Q: What surface does this nanobody cover on its target, the transcriptional repressor NrdR from Actinomycetes?

Target: MHCPFCRHPDSRVVDSRETDEGQAIRRRRSCPECGRRFTTVETAVLAVVKRSGVTEPFSREKVIRGVRRSCQGRQVDDDALNVLAQKVEDAVRGLGTPEIPSHEVGLAILGRCANWMRSPT

Starting nanobody: QVQLQESGGGLVQAGGSLRLSCAASRSILSIYMVNWYRQPPGMQRELVATITILGSDNYADSVKGRFTISRDRARNTVYLQMNSLKPEDTGVYYCNADWDFYDHDESDNYWGQGTQVTVSS

Computed backbone of the complex, before any changes:
């Protein structure tokens, strides 16, 4: 990996740690030429293809916003939204493709919101 | 790509009923916010009814109590039931699918070609 400071073509990993419940690896790297240190984060790539054809990383925050917007003023428990977003991510990653159309994410959300399609008592 | 097609328009006498249908070329309409608009002769297009992704509905004051929007997810279709029709309900009715659960950055996504409703006295 190129040094972001001096563009030396190599760097040394001096520390590695799992973060985000094992979903990411943070690495401390040192440049042998300029001596500077920097941090990189490694995650499994999951990309969403938007309706425009643009790709972006999968976002749990977009799942949460979409559900909240669809409830239109009804109270929604934030813990329930976070659980839903995690379940949606798990379902989408389970499809086994590195890229997924945004409408497939939408279908996964709908399948996890079945009890939410009615007015709460 | 989603293509929308309205149907169920026609000529009806005042006090009559019509049911409009909006179908999509793909079975993903169930994850979109769907609107019905109408354009009276010589007037601007106006919002008539909205159904959210989770099934909440909203209406223009001029049609409340007379019109009902509904969604059939199994048929990938949205309906507008129009009862107690008046001459002022005359116009071209358009189906619009706005944003889906995930891809909120894009608006004014899909429109049908429209279906004519004519209410005679």
């Amino acid at each position: 990996m190129h040094c972001p400071f001096c563009r030396h073509p190599d760097s040394r990993v001096v520390d590695s740690r799992e973060t985000d419940e094992g979903q990411a690896i943070r690495r401390r790297r040192s440049c042998p030429e300029c001596g500077r240190r920097f941090t990189t984060v490694e995650t499994a790539v999951l990309a969403v293809v938007k309706r425009s054809g643009v790709t972006e990383p999968f976002s749990r925050e977009k799942v949460i916003r979409g559900v909240r917007r669809s409830c239109q003023g009804r109270q929604v428990d934030d813990d329930a939204l976070n659980v839903l977003a995690q379940k949606v991510e798990d379902a989408v990653r389970g499809l086994g493709t590195p890229e997924i159309p945004s409408h497939e994410v939408g279908l996964a959300i709908l399948g996890r919101c079945a009890n939410w399609m009615r007015s709460p008592t | 790509q989603v293509q929308l097609q309205e149907s169920g328009g026609g000529l009806v006498q005042a006090g009559g009923s019509l049911r409009l249908s909006c179908a999509a070329s793909r079975s993903i309409l169930s994850i979109y916010m769907v609107n019905w608009y109408r354009q009276p002769p010589g007037m601007q297009r106006e919002l008539v009814a909205t159904i959210t992704i989770l099934g909440s509905d909203n209406y223009a004051d001029s049609v409340k109590g007379r019109f009902t929007i509904s969604r059939d997810r199994a048929r990938n279709t949205v309906y507008l039931q129009m009862n107690s029709l008046k001459p002022e309900d005359t116009g071209v009715y358009y189906c619009n699918a706005d944003w889906d659960f995930y891809d909120h950055d894009e608006s004014d996504n899909y429109w049908g070609q429209g279906t004519q409703v004519t209410v005679s006295s």

A: It covers a pair of helices and the neighbouring strands and loops, where hydrophobic side chains lie among lysines and arginines. Numbering is sequential along each chain, with no antibody scheme. Every structure and outcome here is a computational prediction, unconfirmed by experiment.

Q: Is predicted binding worse or better with T52D/Y102A/N109S in the nanobody?

A: Much worse, and no reliable pose emerges. In the starting design, Y102 of CDR3 lies against target V48, F58, K62, V63 and V105, a surface alanine could hardly cover. T52 of CDR2 hydrogen-bonds to the backbone of target S70, while N109 has no steady contact. Losing the tyrosine is a plausible cause, but this step cannot separate the substitutions.

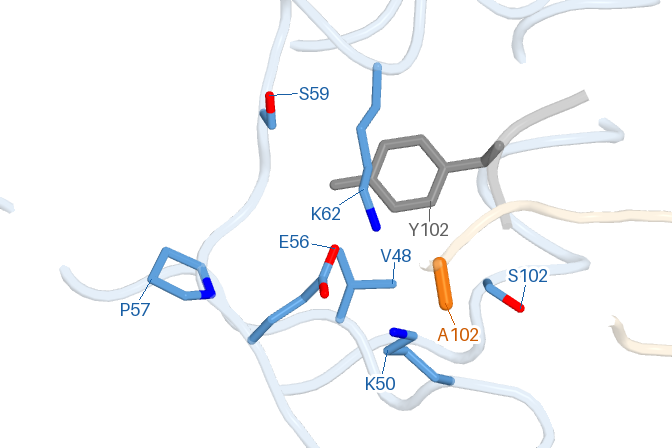
Y102A laid onto the earlier pose near target V48, K62 and S102, with the old side chain gray, the new one orange and target residues blue. Here and below, any dashes link polar atoms that lie close in one sampled model; the text follows the consensus of the predictions, so the two can differ.

Q: In which direction does F101R shift predicted affinity?

A: Sharply downward, again without a dependable pose. F101 in CDR3 rests on target V67, G106, I109 and L110. Burying arginine's charge in this hydrophobic patch is probably costly.

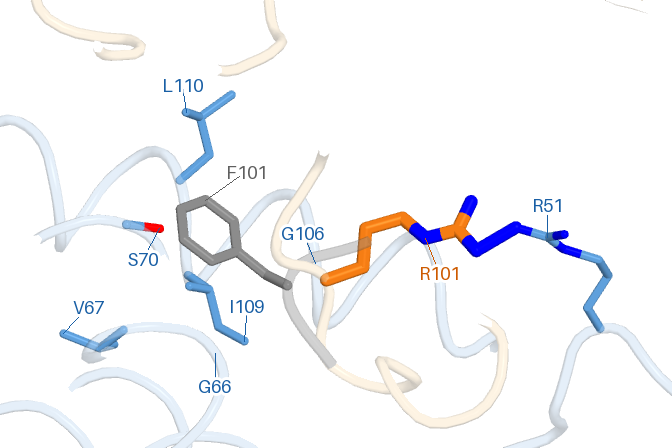
F101R beside target V67, G106, I109 and L110.

Q: Is W99D predicted to strengthen or weaken binding?

A: To strengthen it, so this variant becomes the parent, the design on which further steps build. In CDR3, tryptophan's packing against target R69 gives way to a salt bridge between aspartate and target R51. In CDR1, Y32 gains contacts with target G66 and R69, while I28 and I31 leave target H103. The benefit could come from the charge or from the rearrangement once the bulky ring is gone.

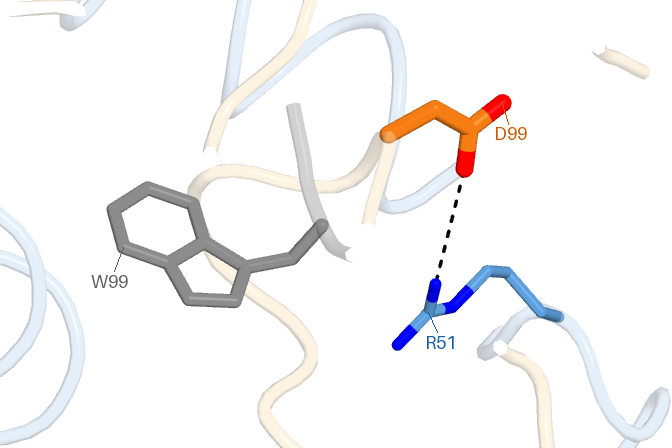
W99D and target R51, with the old binder laid onto the new pose.

Q: What happens to modelled binding with Y32Q?

A: It gets weaker. The CDR1 tyrosine packs against target G66, R69 and S70. Glutamine keeps the hydrogen bond to the G66 backbone and adds others to R69 and S70, but in this pose they apparently do not replace the ring's packing.

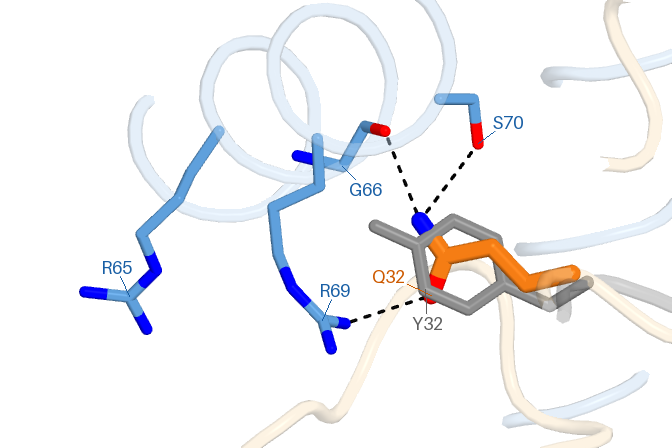
Y32Q near target G66, R69 and S70.

Q: Is predicted binding worse or better with I53S?

A: Far worse, and the model cannot place the nanobody reliably. I53 in CDR2 leans on target L110. Small, polar serine would give up that hydrophobic contact and might also alter the loop's shape.

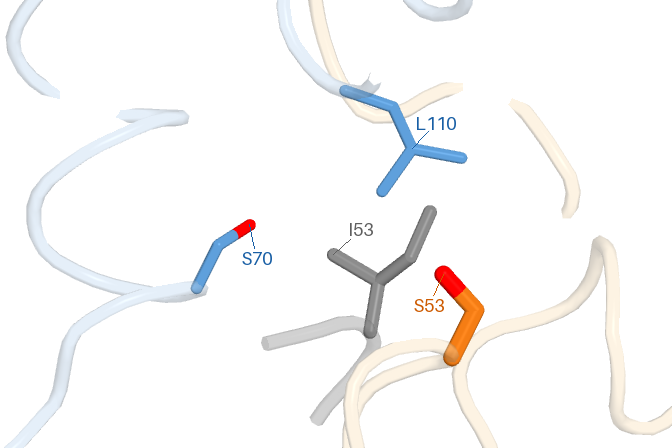
I53S near target S70 and L110.

Q: Which way does H104P move expected affinity?

A: Downward. The CDR3 histidine lies along target K62 and R65, whereas proline only grazes target R69. The nanobody's D100 also loses its salt bridge to target R51, suggesting that proline's constrained backbone disturbs the surrounding loop.

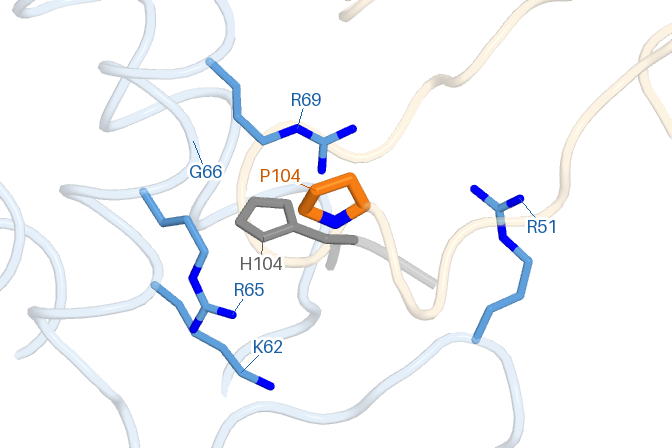
H104P among target R51, K62, R65 and R69.

Q: Is F101Y predicted to strengthen or weaken binding?

A: To weaken it greatly. Tyrosine keeps phenylalanine's contacts with target G106 and I109 but loses G66, V67 and L110. As with arginine, the patch seems to reject a polar tip, here just a hydroxyl.

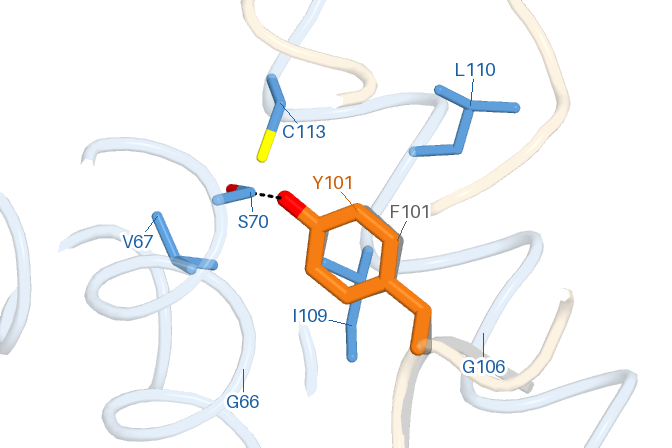
F101Y beside target V67, G106, I109 and L110.

Q: What happens to predicted binding with Y32Q/D57T/F101L?

A: It improves, the pose shifts, and this becomes the parent. Q32 now sits on the other helix, hydrogen-bonding to the backbone and side chain of target H103. L101 keeps target I109 and L110 and adds R69. T57 in CDR2 brushes target M117, where aspartate had no steady contact. Framework residues Y37 and L47 reach target Q72, while T52 leaves target S70 and I53 leaves target L110.

Y32Q alone is unfavourable, so its effect may depend on the pose. No single substitution can take the credit.

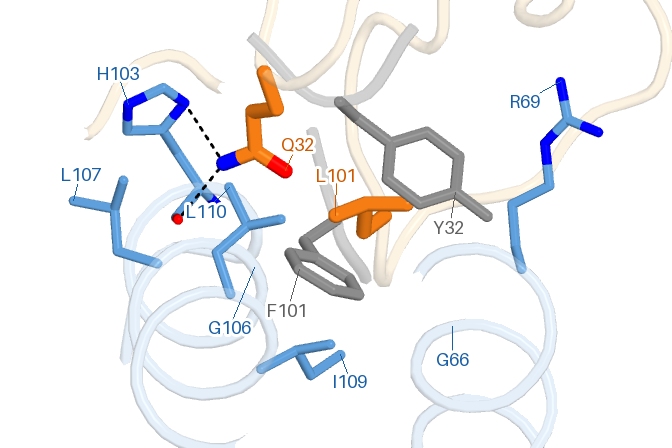
F101L and Y32Q near target R69, H103, I109 and L110.

Q: Is modelled binding worse or better with N58D/H104Y/N109L?

A: Worse. In CDR2, position 58 trades packing on target M117 for a salt bridge to target R74. Y104 extends histidine's contact with target R69 to K62, R65 and G66, while position 109 remains marginal. However, Y37 and L47 lose target Q72, and Y102 loses its hydrogen bond to target E56. These losses may outweigh the gains, though the responsible substitution is unclear.

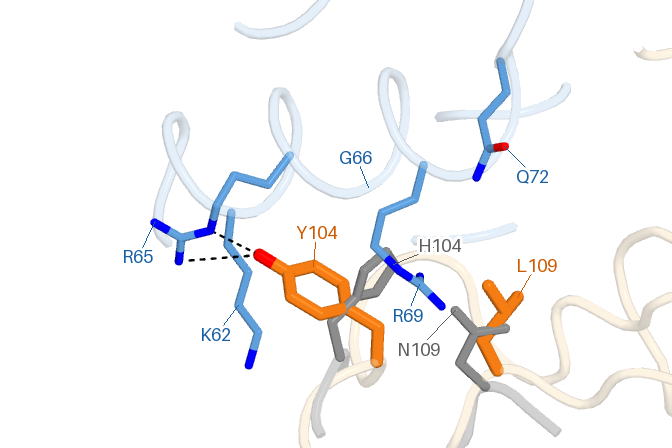
H104Y and N109L near target K62, R65, R69 and Q72.

Q: In which direction does D103E shift predicted affinity?

A: Neither; it stays about level, and the parent keeps aspartate. In CDR3, D103 forms salt bridges with target K50 and R51. The longer glutamate pairs with target K62 instead and comes close to the like-charged target E56. This basic region seems to offer an acid alternative partners.

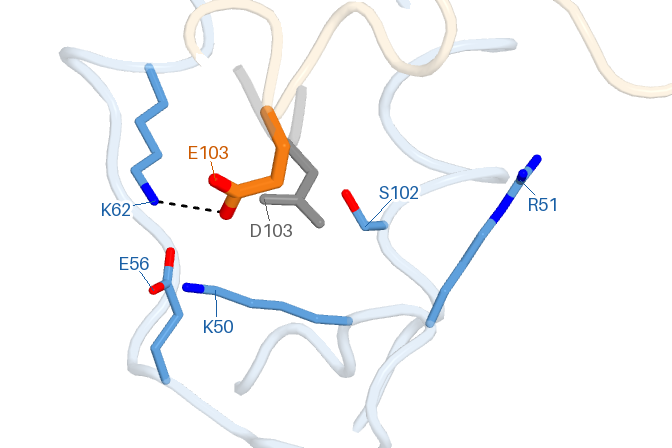
D103E among target K50, R51, E56 and K62.

Q: Is N96Q predicted to strengthen or weaken binding?

A: To weaken it severely. N96, at the base of CDR3, hydrogen-bonds to target R69, whereas glutamine finds no steady partner. The framework also loses target Q72, and L54 loses target L110. The amide chemistry is the same, so the extra length is the likely problem.

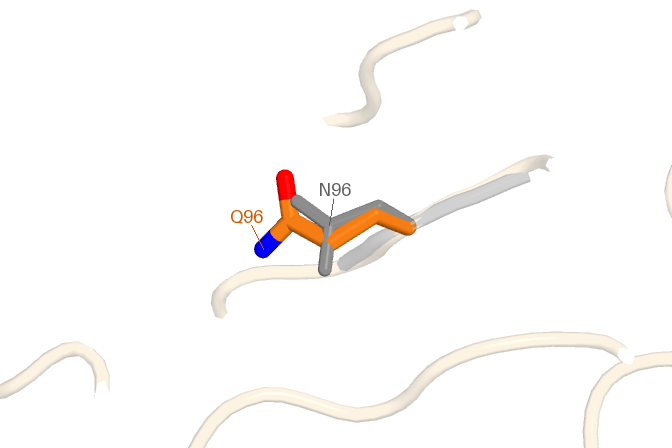
N96Q, with the old binder laid onto the new pose and no target residue close enough to draw.

Q: What happens to expected binding with Q32Y/L101F/H104L?

A: It gets much weaker, and the pose shifts. Position 32 gives up its hydrogen bonds to target H103 and only skims target G66, R69 and S70. F101 returns to target V67 but lacks L110, and the framework releases target Q72. L104 touches target R69 just as histidine does. Restoring the aromatics may undo the parent's arrangement, but a contribution from H104L cannot be excluded.

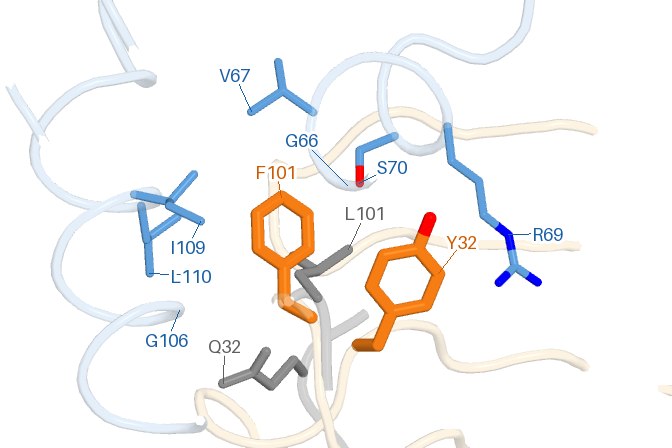
L101F and Q32Y near target G66, V67, R69 and I109.

Q: Is predicted binding worse or better with Y102R?

A: Far worse, with no trustworthy pose. The parent's tyrosine fits among target V48, K62, V63 and V105 and hydrogen-bonds to target E56 and the S59 backbone. Arginine probably cannot reproduce that fit, and it would bring positive charge near target K50 and K62.

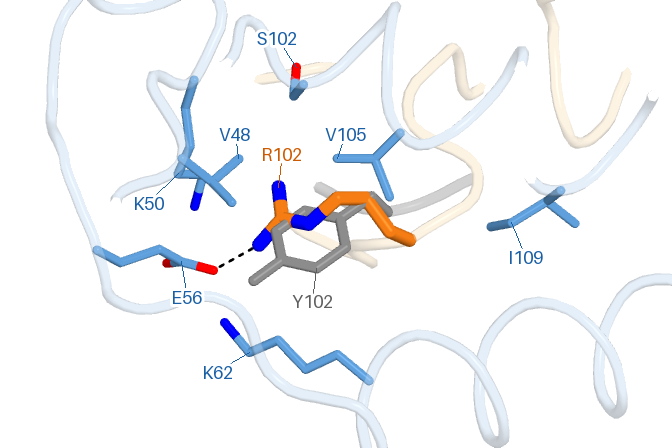
Y102R among target V48, K50, E56, K62 and V105.

Q: Which way does Y102W move modelled affinity?

A: Steeply downward. Tryptophan keeps tyrosine's packing partners and the hydrogen bond to target E56, and even adds target F58. But the bond to the target's S59 backbone disappears, as do the framework contacts with target Q72. The pocket seems to need tyrosine's particular shape and hydroxyl.

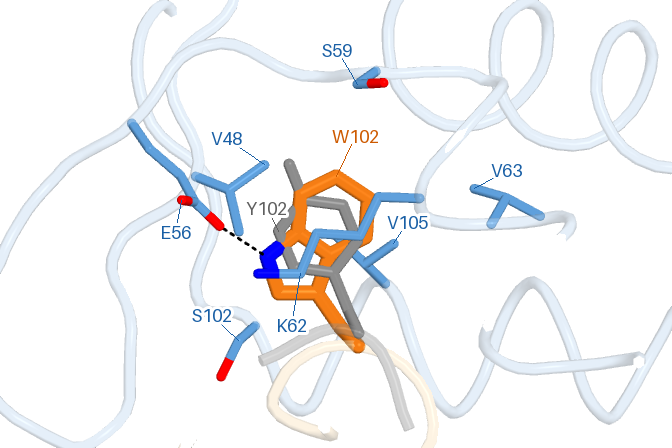
Y102W among target V48, E56, S59, V63 and V105.

Q: Is H104W predicted to strengthen or weaken binding?

A: To weaken it greatly. Histidine touches only target R69, while tryptophan also covers K62, R65 and G66 and hydrogen-bonds to the K62 backbone. Yet the pose shifts, and Q32 loses target H103 and G106. The large ring seems to win local contacts by displacing the nanobody.

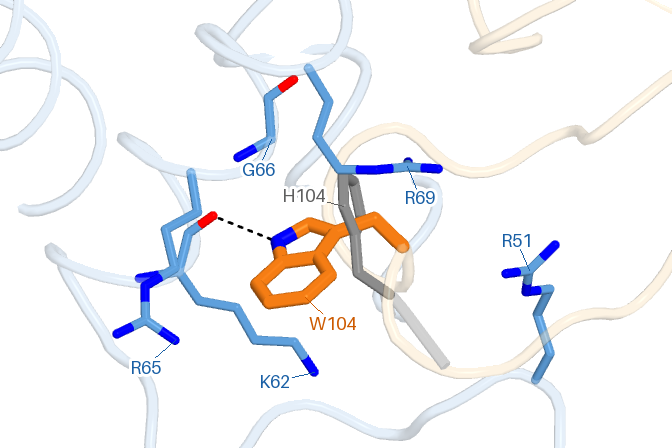
H104W near target K62, R65, G66 and R69.

Q: What happens to predicted binding with D99L?

A: It improves, and the substitution is kept. Leucine gives up the salt bridge and only grazes target R51. The nanobody's D103 gains a hydrogen bond to that arginine's backbone but loses its salt bridge to target K50. These contacts do not clearly explain the gain, though they suggest that position 99 needs no charge.

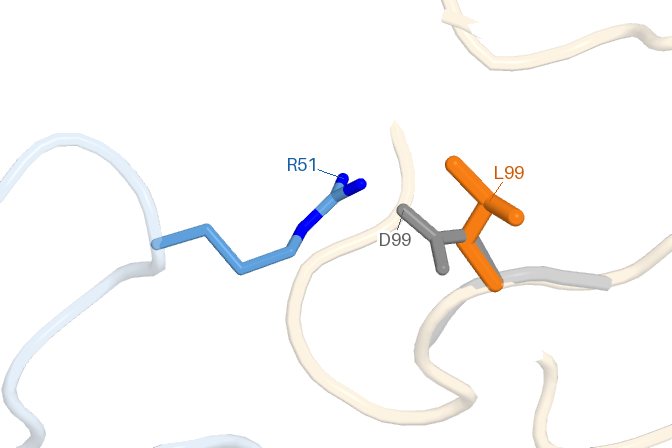
D99L beside target R51.

Q: Which design comes out best overall?

A: The one carrying Y32Q/D57T/W99L/F101L relative to the start. Its predicted binding is far better, and its interface is modelled with confidence.

Final nanobody: QVQLQESGGGLVQAGGSLRLSCAASRSILSIQMVNWYRQPPGMQRELVATITILGSTNYADSVKGRFTISRDRARNTVYLQMNSLKPEDTGVYYCNADLDLYDHDESDNYWGQGTQVTVSS

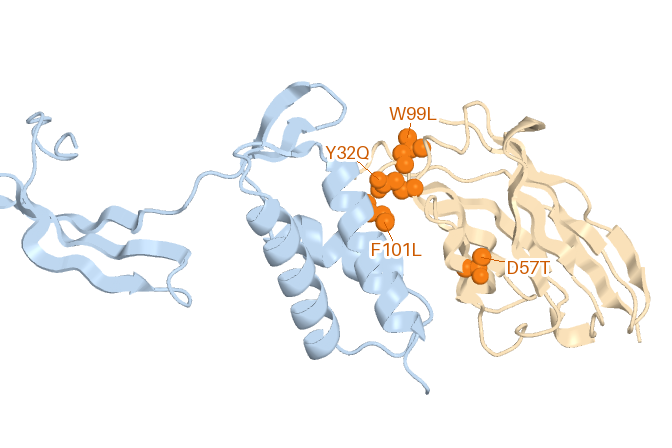
The final complex, with the target pale blue, the binder pale orange and side chains that differ from the start as orange spheres.

Q: What does this target want from a binder?

A: The predictions favour an interface built around two adjacent CDR3 residues. Tyrosine at 102 fills the pocket lined by target V48, K62, V63 and V105 and hydrogen-bonds to E56 and S59. Position 101 needs a wholly nonpolar side chain against target I109 and L110, leucine in the best design.

Around them, the favoured pose has nanobody Q32 on target H103, the short amide of N96 on target R69, and framework Y37 and L47 on target Q72. CDR2 covers target L110, with isoleucine retained at 53. Acids complement the target's arginines, D98 pairing with R69 and both D103 and D108 with R51. Glutamate is tolerated at 103, and leucine is preferred to aspartate at 99.

The predictions argue against polar groups at 101, arginine or tryptophan at 102, serine at 53, glutamine at 96, and proline or tryptophan in place of histidine at 104. Extra local contacts are a poor guide when they cost the nanobody its hold elsewhere.